Antibody design against a Gracilibacillus thioredoxin family protein

The target is a thioredoxin family protein from Gracilibacillus, possibly a single domain of it. Its site combines a loop carrying an exposed phenylalanine with neighbouring helices, strands and loops.

Target sequence: MEELKEKTWNILNGEKAIIFIYTPFCATCQLAEKMIHIIEQENQSRVIYQMNASFYPDFMADNKIESVPALVFWDGARVQDKIYAMESVTKLFNIIGEWEQKWSISQ

Starting antibody Fv: VH: EVQLVESGGGLVQPGGSLRLSCAASGFTSSTPATHWVRQAPGKGLEWVGWIDSDSGITNYADSVKGRFTISADTSKNTAYLQMNSLRAEDTAVYYCARTEQTFFGGRSPFKIRFYWGQGTLVTVSS VL: DIQMTQSPSSLSASVGDRVTITCRASQDIYYYLAWYQQKPGKAPKLLIYSASILASGVPSRFSGSGSGTDFTLTISSLQPEDFATYYCQQLRDSPFTFGQGTKVEIK

Modelled complex:
Amino acid sequence: MEELKEKTWNILNGEKAIIFIYTPFCATCQLAEKMIHIIEQENQSRVIYQMNASFYPDFMADNKIESVPALVFWDGARVQDKIYAMESVTKLFNIIGEWEQKWSISQ
Amino acid sequence: EVQLVESGGGLVQPGGSLRLSCAASGFTSSTPATHWVRQAPGKGLEWVGWIDSDSGITNYADSVKGRFTISADTSKNTAYLQMNSLRAEDTAVYYCARTEQTFFGGRSPFKIRFYWGQGTLVTVSS
Amino acid sequence: DIQMTQSPSSLSASVGDRVTITCRASQDIYYYLAWYQQKPGKAPKLLIYSASILASGVPSRFSGSGSGTDFTLTISSLQPEDFATYYCQQLRDSPFTFGQGTKVEIK
Repeated sequence: MEELKEKTWNILNGEKAIIFIYTPFCATCQLAEKMIHIIEQENQSRVIYQMNASFYPDFMADNKIESVPALVFWDGARVQDKIYAMESVTKLFNIIGEWEQKWSISQ
Repeated sequence: EVQLVESGGGLVQPGGSLRLSCAASGFTSSTPATHWVRQAPGKGLEWVGWIDSDSGITNYADSVKGRFTISADTSKNTAYLQMNSLRAEDTAVYYCARTEQTFFGGRSPFKIRFYWGQGTLVTVSS
Repeated sequence: DIQMTQSPSSLSASVGDRVTITCRASQDIYYYLAWYQQKPGKAPKLLIYSASILASGVPSRFSGSGSGTDFTLTISSLQPEDFATYYCQQLRDSPFTFGQGTKVEIK
């Protein structure tokens, strides 16, 4: 996953993205990150960003991100969909695929 | 007031077992993990392991894998460190540490707080 | 395992001095870094998390910087209560290793 920085965030304005939201003191975040890493290895052209919630309090508030880990679909202006249940690699893979079909232009 | 209190330290022979407790009180927000950290006399800090109390997910340092087990009882707000097959090099002050996180809310920014207990001494000696 | 190397191991300084402590990771840890202060006979205290975010109640003379593999803790004007041992810790991947510590002593 690619870490979101202030400059990268500005680049994502107007562009669609899948974003993994985490904090460094979160055991379930560490597990979820490994699941997403497996999914990225299945398709190396797939870019999923990661966001440290500590740096983005306004994003968390504006998009009502209530927990970490979270996986979100960013439409270029707002979070359109979000999940908190990081149950398995297979379920995450299917959700990401569904979002990419909606996105259809980010392949 | 947030408090973490370790207990269960003491003197134990090599090969013995000991269970430490970390009793938590005063937490009002999500606490995603409880950590165990140890410090041998005159030495630096060593991470031992952690647990998410709600999911039961655990992880351990290589030096203690297979010998130590971290568990939690959410009804008692208490985490445990079960130490088996103790060795002289396990002699240390054992700390528990716990995070408190607050998410969103137009009233408060996101914050992380990290609380430590006072430590409990484990001595492994003949 | 990710190794954390602190530099220097110890330093002597006077009240009012600017103190800089560095921490190097053996591999990329992004922003997954915390700094702690520990006084003799006391539990550690979190100073900084996510490499640069001040923990609640920590004086503004403390600052953290860096990302990736190279990190710095700076005390802009050393105070009498700042004579302590300082540790970095990576939180990128288990085991979540500490640096060996840096002891800051009175000159």

Binder residues are marked HC (heavy chain) or LC (light chain) and numbered sequentially along each chain; unmarked residues belong to the target. All structures and outcomes here come from computation, not from laboratory measurement. Each round modifies the best design so far, the parent sequence, and its replacements are kept only if they improve on it.

1. HC F103L + LC Y30N. In CDR-H3, HC Phe103 rests against Met60, Glu66, Ser67 and Val68; in CDR-L1, LC Tyr30 touches Gln50. Predicted binding is essentially unchanged. The leucine retains only Ser67, while the asparagine hydrogen-bonds to Glu3, so a polar gain may offset lost packing.

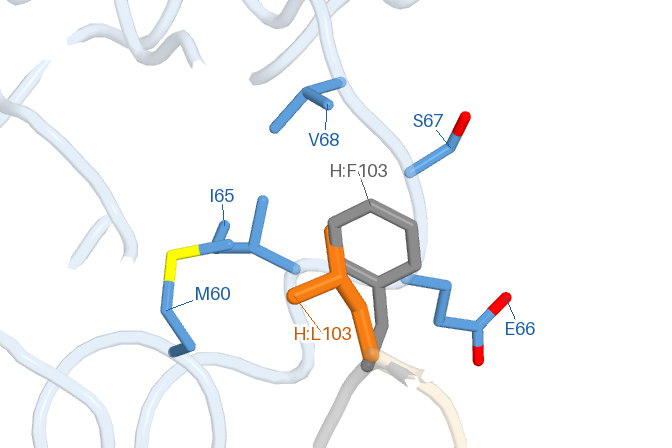
HC F103L beside Met60, Glu66, Ser67 and Val68, with the old side chain gray, the new one orange and target residues blue. Only one of the repeated predictions is pictured each time, with dashes for its possible hydrogen bonds; the text goes by what most predictions agree on, which may be fewer bonds.

2. HC F114M. This CDR-H3 phenylalanine lies against Phe25. The variant is an equally good predicted binder. Methionine keeps the contact, suggesting that a flexible hydrophobic side chain can stand in for the ring.

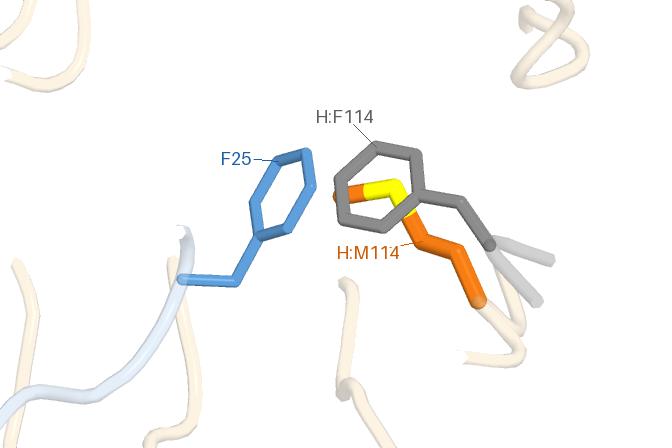
HC F114M next to Phe25.

3. HC I112H. HC Ile112, also in CDR-H3, contacts Thr23. The result is a far poorer predicted binder, with no reliably modelled complex. A polar imidazole probably fits badly where an aliphatic side chain meets the loop bearing Phe25.

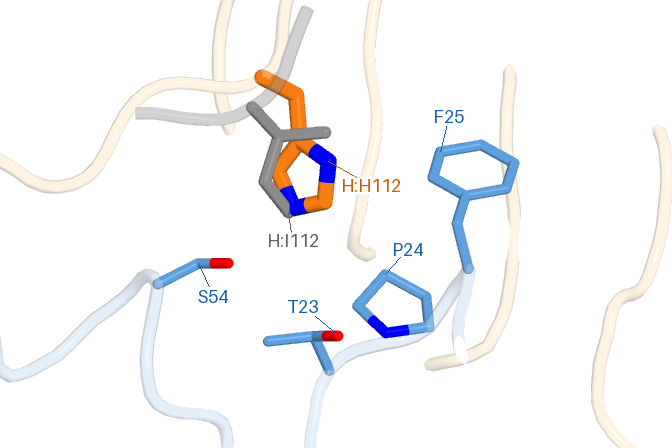
HC I112H with Thr23, Pro24, Phe25 and Ser54.

4. LC Y32E + LC S52E. LC Tyr32 in CDR-L1 leans on Tyr22, and LC Ser52 in CDR-L2 grazes Phe55. The prediction hardly moves. LC Glu32 still meets Tyr22 and LC Glu52 settles against Phe55, so the aromatic ring at LC 32 appears dispensable, at least in this pairing.

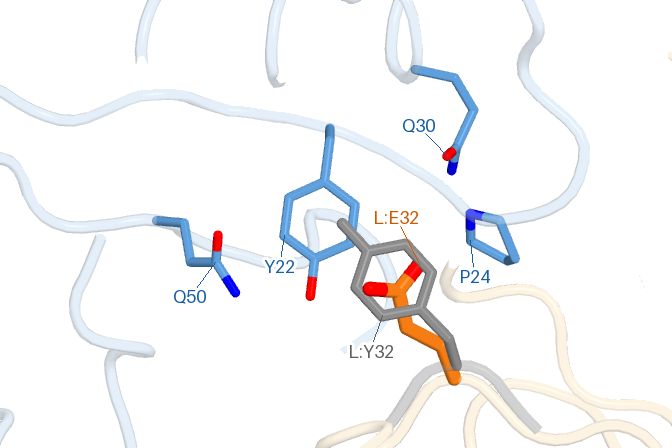
LC Y32E with Tyr22, Pro24, Gln30 and Gln50.

5. LC Y32H + LC S50G + LC I53V. LC Tyr32 touches Tyr22. In CDR-L2, LC Ser50 hydrogen-bonds to Asn52 and contacts Phe55, while LC Ile53 covers Ser54 and Phe55. This combination is a much poorer predicted binder, and its placement is uncertain. Removing a hydroxyl and shortening a hydrophobe may loosen the hold around Phe55, though the histidine could also contribute.

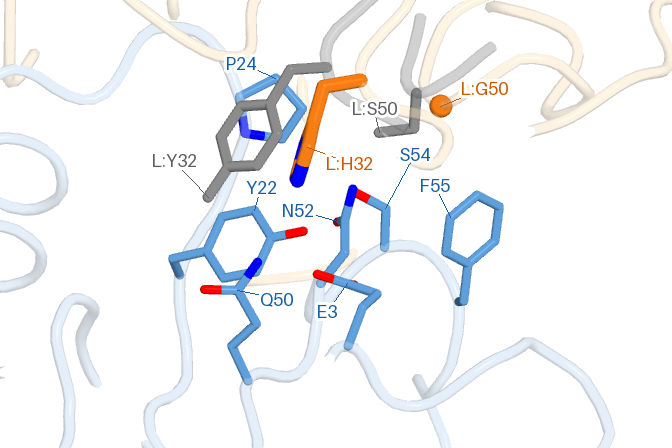
LC Y32H + LC S50G near Tyr22, Asn52, Ser54 and Phe55.

6. HC F110M + LC Y49W + LC S52G. HC Phe110 in CDR-H3 contacts Thr23, Ala53 and Ser54, framework residue LC Tyr49 meets Phe25 and Ser54, and LC Ser52 brushes Phe55. Together they give a poorer predicted binder. No dependable structure emerges; crowding of Phe25 by the larger tryptophan is one possible cause.

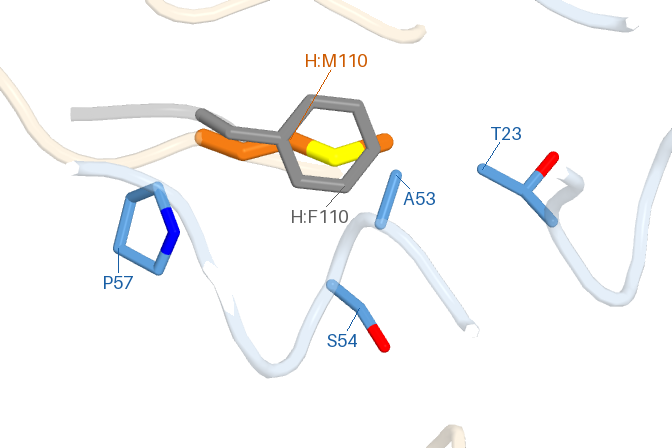
HC F110M with Thr23, Ala53, Ser54 and Pro57.

7. HC F114R + LC L91F + LC D93T. HC Phe114 touches Phe25. In CDR-L3, LC Leu91 sits on Pro24 and Phe25 and makes a backbone hydrogen bond to Gln30, while LC Asp93 lies just within reach of Gln30 and Lys34. Predicted binding falls sharply, leaving no trustworthy pose. Added charge and bulk around Phe25 are both plausible culprits.

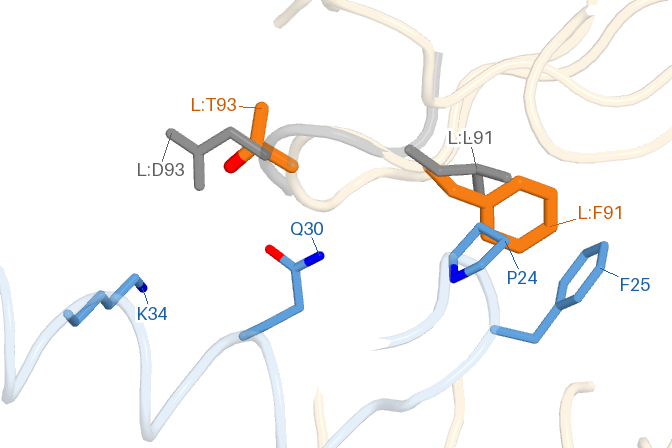
LC L91F + LC D93T with Pro24, Phe25, Gln30 and Lys34.

8. HC W50F + HC T99M + LC Y49I. HC Trp50 in CDR-H2 spans Phe25, Cys26, Ala27 and Gln30; HC Thr99 in CDR-H3 and LC Tyr49 also border Phe25. The design is a far poorer predicted binder and cannot be docked with confidence. Reshaping several walls of the Phe25 pocket at once probably spoils its fit.

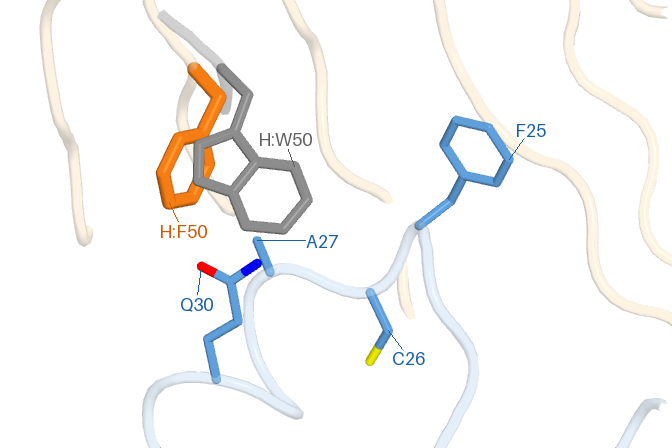
HC W50F against Phe25, Cys26, Ala27 and Gln30.

9. HC P32S + LC Y49L + LC S50D. HC Pro32 in CDR-H1 touches Cys26, LC Tyr49 meets Phe25 and Ser54, and LC Ser50 engages Asn52 and Phe55. A much poorer predicted binder results, without a credible complex. A carboxylate beside Phe55 may be costly to bury, but its effect cannot be separated from the loss of the proline and tyrosine.

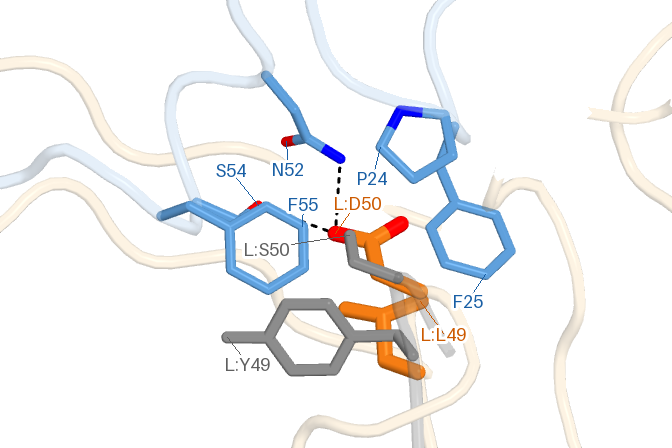
LC S50D + LC Y49L near Phe25, Asn52, Ser54 and Phe55.

10. HC P32Y + HC I57G. HC Pro32 contacts Cys26, and HC Ile57 in CDR-H2 covers Thr28 and Leu31 on a helix. This pair is a far poorer predicted binder, its position unresolved. Glycine offers that helix no side chain, and tyrosine may be too large for the proline's place.

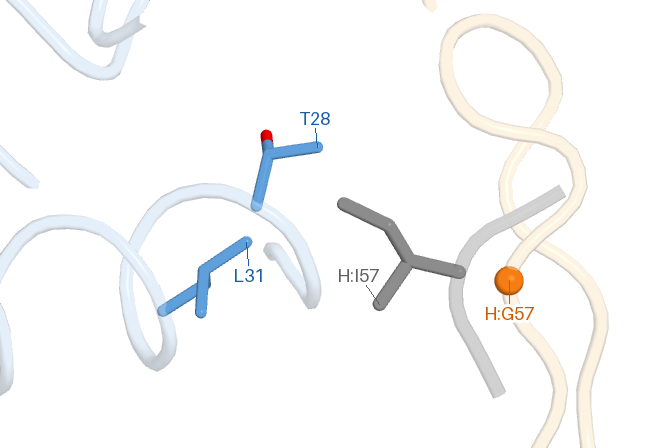
HC I57G beside Thr28 and Leu31.

11. LC Y32R. The tyrosine rests on Tyr22. The variant is a better predicted binder and becomes the parent sequence. Arginine keeps that packing, hydrogen-bonds to Tyr22 and Gln50, and takes over a salt bridge with Glu33 from LC Arg92. Its reach and positive charge likely explain the gain, which glutamate did not deliver in round 4.

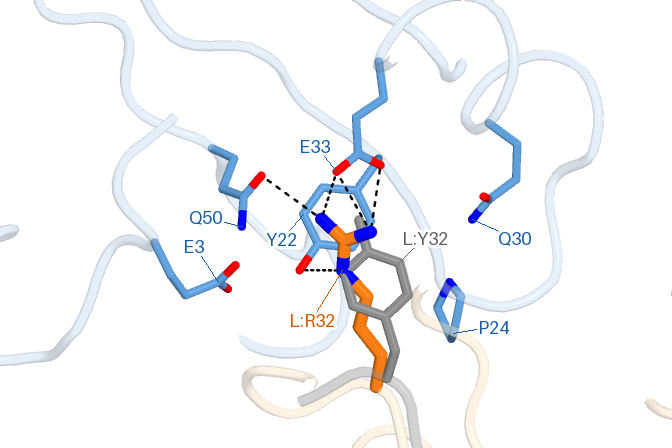
LC Y32R with Tyr22, Pro24, Glu33 and Gln50.

12. HC A33T + HC S53P + HC I112L. HC Ala33 in CDR-H1 only skims Phe25, HC Ser53 in CDR-H2 has no lasting contact, and HC Ile112 now touches Thr23, Pro24 and Phe25. The trio makes a better predicted binder, and all are carried forward. The threonine hydrogen-bonds to the backbone of Phe25 and Ala27, the leucine contacts just Phe25, and the proline stays off the target. The new bonds are a plausible source of the gain, though no replacement is tested alone.

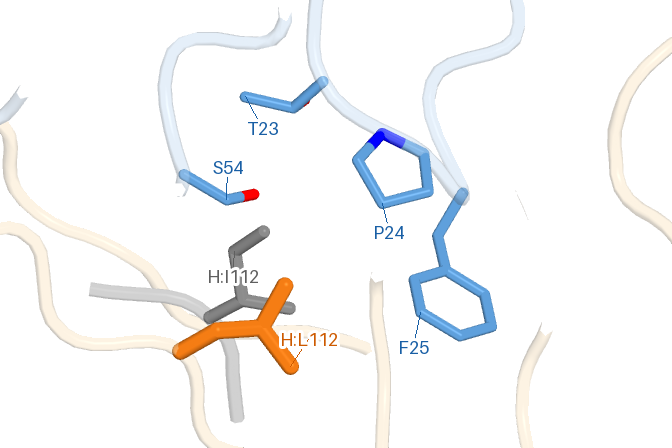
HC I112L with Thr23, Pro24, Phe25 and Ser54.

13. HC T33P + HC L112F + LC Y30D. HC Thr33 bonds to the target backbone, HC Leu112 touches Phe25, and LC Tyr30 now lies against Glu3. The outcome is a much poorer predicted binder. HC Phe112 still reaches Phe25, but proline loses the hydrogen bonds, and the aspartate, although bonded to Gln50, sits near negatively charged Glu3. Lost bonding and repulsion probably both matter.

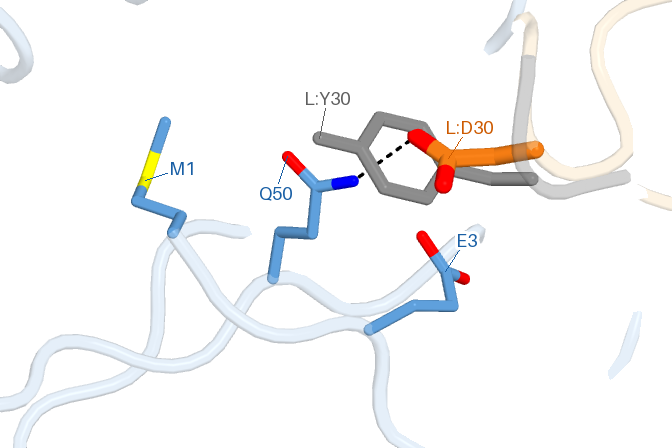
LC Y30D with Met1, Glu3 and Gln50.

14. HC T33S + HC T99V + HC F104V. HC Thr33 bonds to Phe25 and Ala27, HC Thr99 borders Phe25, and HC Phe104 in CDR-H3 touches Glu66. This is a poorer predicted binder. HC Val99 keeps its contact, but HC Val104 loses the target and serine fails to reproduce the hydrogen bonds. Threonine's methyl group may help orient the hydroxyl at HC 33.

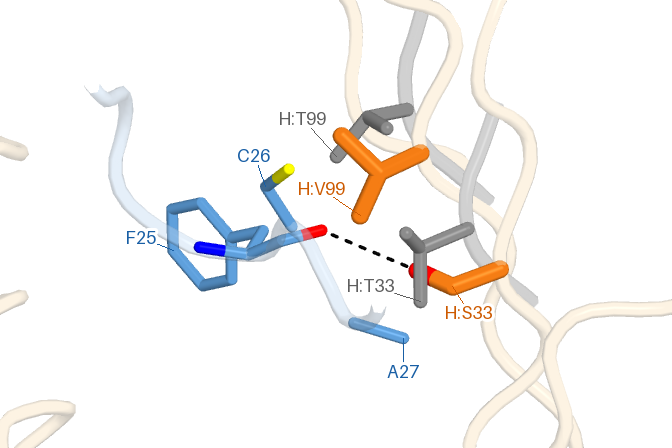
HC T33S + HC T99V with Phe25, Cys26 and Ala27.

15. HC F110M + LC F96H. HC Phe110 now rests on Pro57, and LC Phe96 in CDR-L3 on Gln30. The pair yields a better predicted binder, the new parent sequence. Histidine preserves the packing and adds a hydrogen bond to Gln30, while methionine makes no stable contact. That points to the histidine, without proving it, and suggests that HC F110M was not the main problem in round 6.

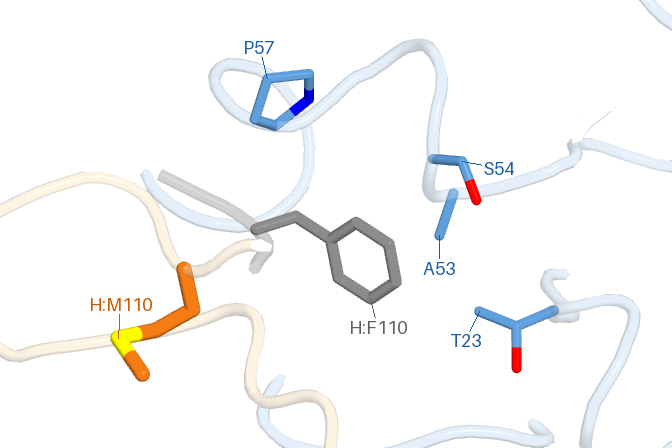
HC F110M near Thr23, Ala53, Ser54 and Pro57.

16. LC Y30H + LC I53V. LC Tyr30 contacts Glu3 and Gln50, and LC Ile53 covers Ser54 and Phe55. These modest changes produce a far poorer predicted binder. Histidine only grazes its neighbours, valine gives up Ser54, and LC Arg32 loses its hydrogen bonds to Tyr22 and Gln50. The smaller side chains may unsettle the wider light-chain interface.

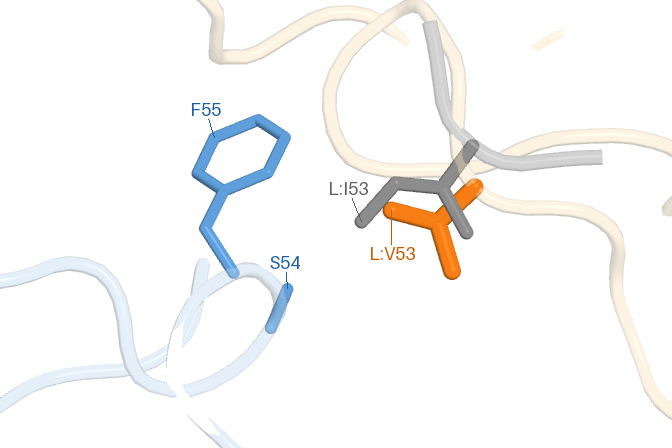
LC I53V beside Ser54 and Phe55.

17. HC G106R + HC M110F + LC D93S. HC Gly106 and HC Met110 in CDR-H3 have no persistent contacts, whereas LC Asp93 now forms a salt bridge with Lys34. The variant is a poorer predicted binder. The arginine brushes Ala61 and the phenylalanine meets Thr23, but these contacts apparently do not compensate for the salt bridge that serine loses.

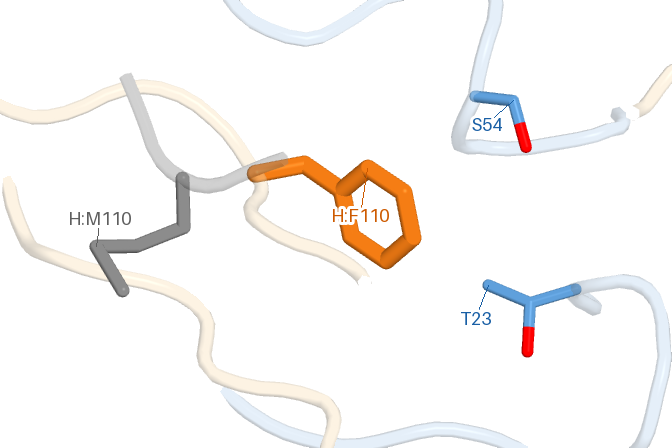
HC M110F with Thr23 and Ser54.

The best design comes from round 15 and carries HC A33T + HC S53P + HC F110M + HC I112L + LC Y32R + LC F96H. It is a far better predicted binder than the start, with a confidently modelled interface.

Final sequence: VH: EVQLVESGGGLVQPGGSLRLSCAASGFTSSTPTTHWVRQAPGKGLEWVGWIDPDSGITNYADSVKGRFTISADTSKNTAYLQMNSLRAEDTAVYYCARTEQTFFGGRSPMKLRFYWGQGTLVTVSS VL: DIQMTQSPSSLSASVGDRVTITCRASQDIYYRLAWYQQKPGKAPKLLIYSASILASGVPSRFSGSGSGTDFTLTISSLQPEDFATYYCQQLRDSPHTFGQGTKVEIK

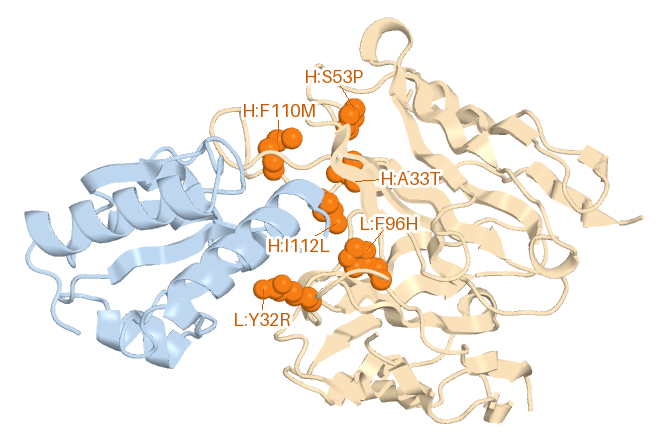
The final complex, with the target pale blue, the binder pale orange and side chains that differ from the start as orange spheres.

The predictions favor a largely hydrophobic pocket around Phe25, formed by HC Trp50, HC Thr99, HC Leu112, LC Leu91 and phenylalanine or methionine at HC 114. Further packing comes from HC Ile57 on Thr28 and Leu31, HC Phe103 and HC Phe104 around Met60 to Val68, and LC Tyr31 and LC Ile53 on Phe55.

Around that core, they favor matched polar partners: arginine at LC 32 for Tyr22, Glu33 and Gln50, histidine at LC 96 for Gln30, aspartate at LC 93 for Lys34, and serine at LC 50 for Asn52 and Ser54. Threonine is preferred at HC 33, although its backbone bonds are not evident in the final model.

The clearest thing to avoid is histidine at HC 112. Evidence from combined replacements also argues against charge beside Phe25, an acid near Glu3, shortening HC Ile57 or LC Ile53, and replacing LC Tyr49.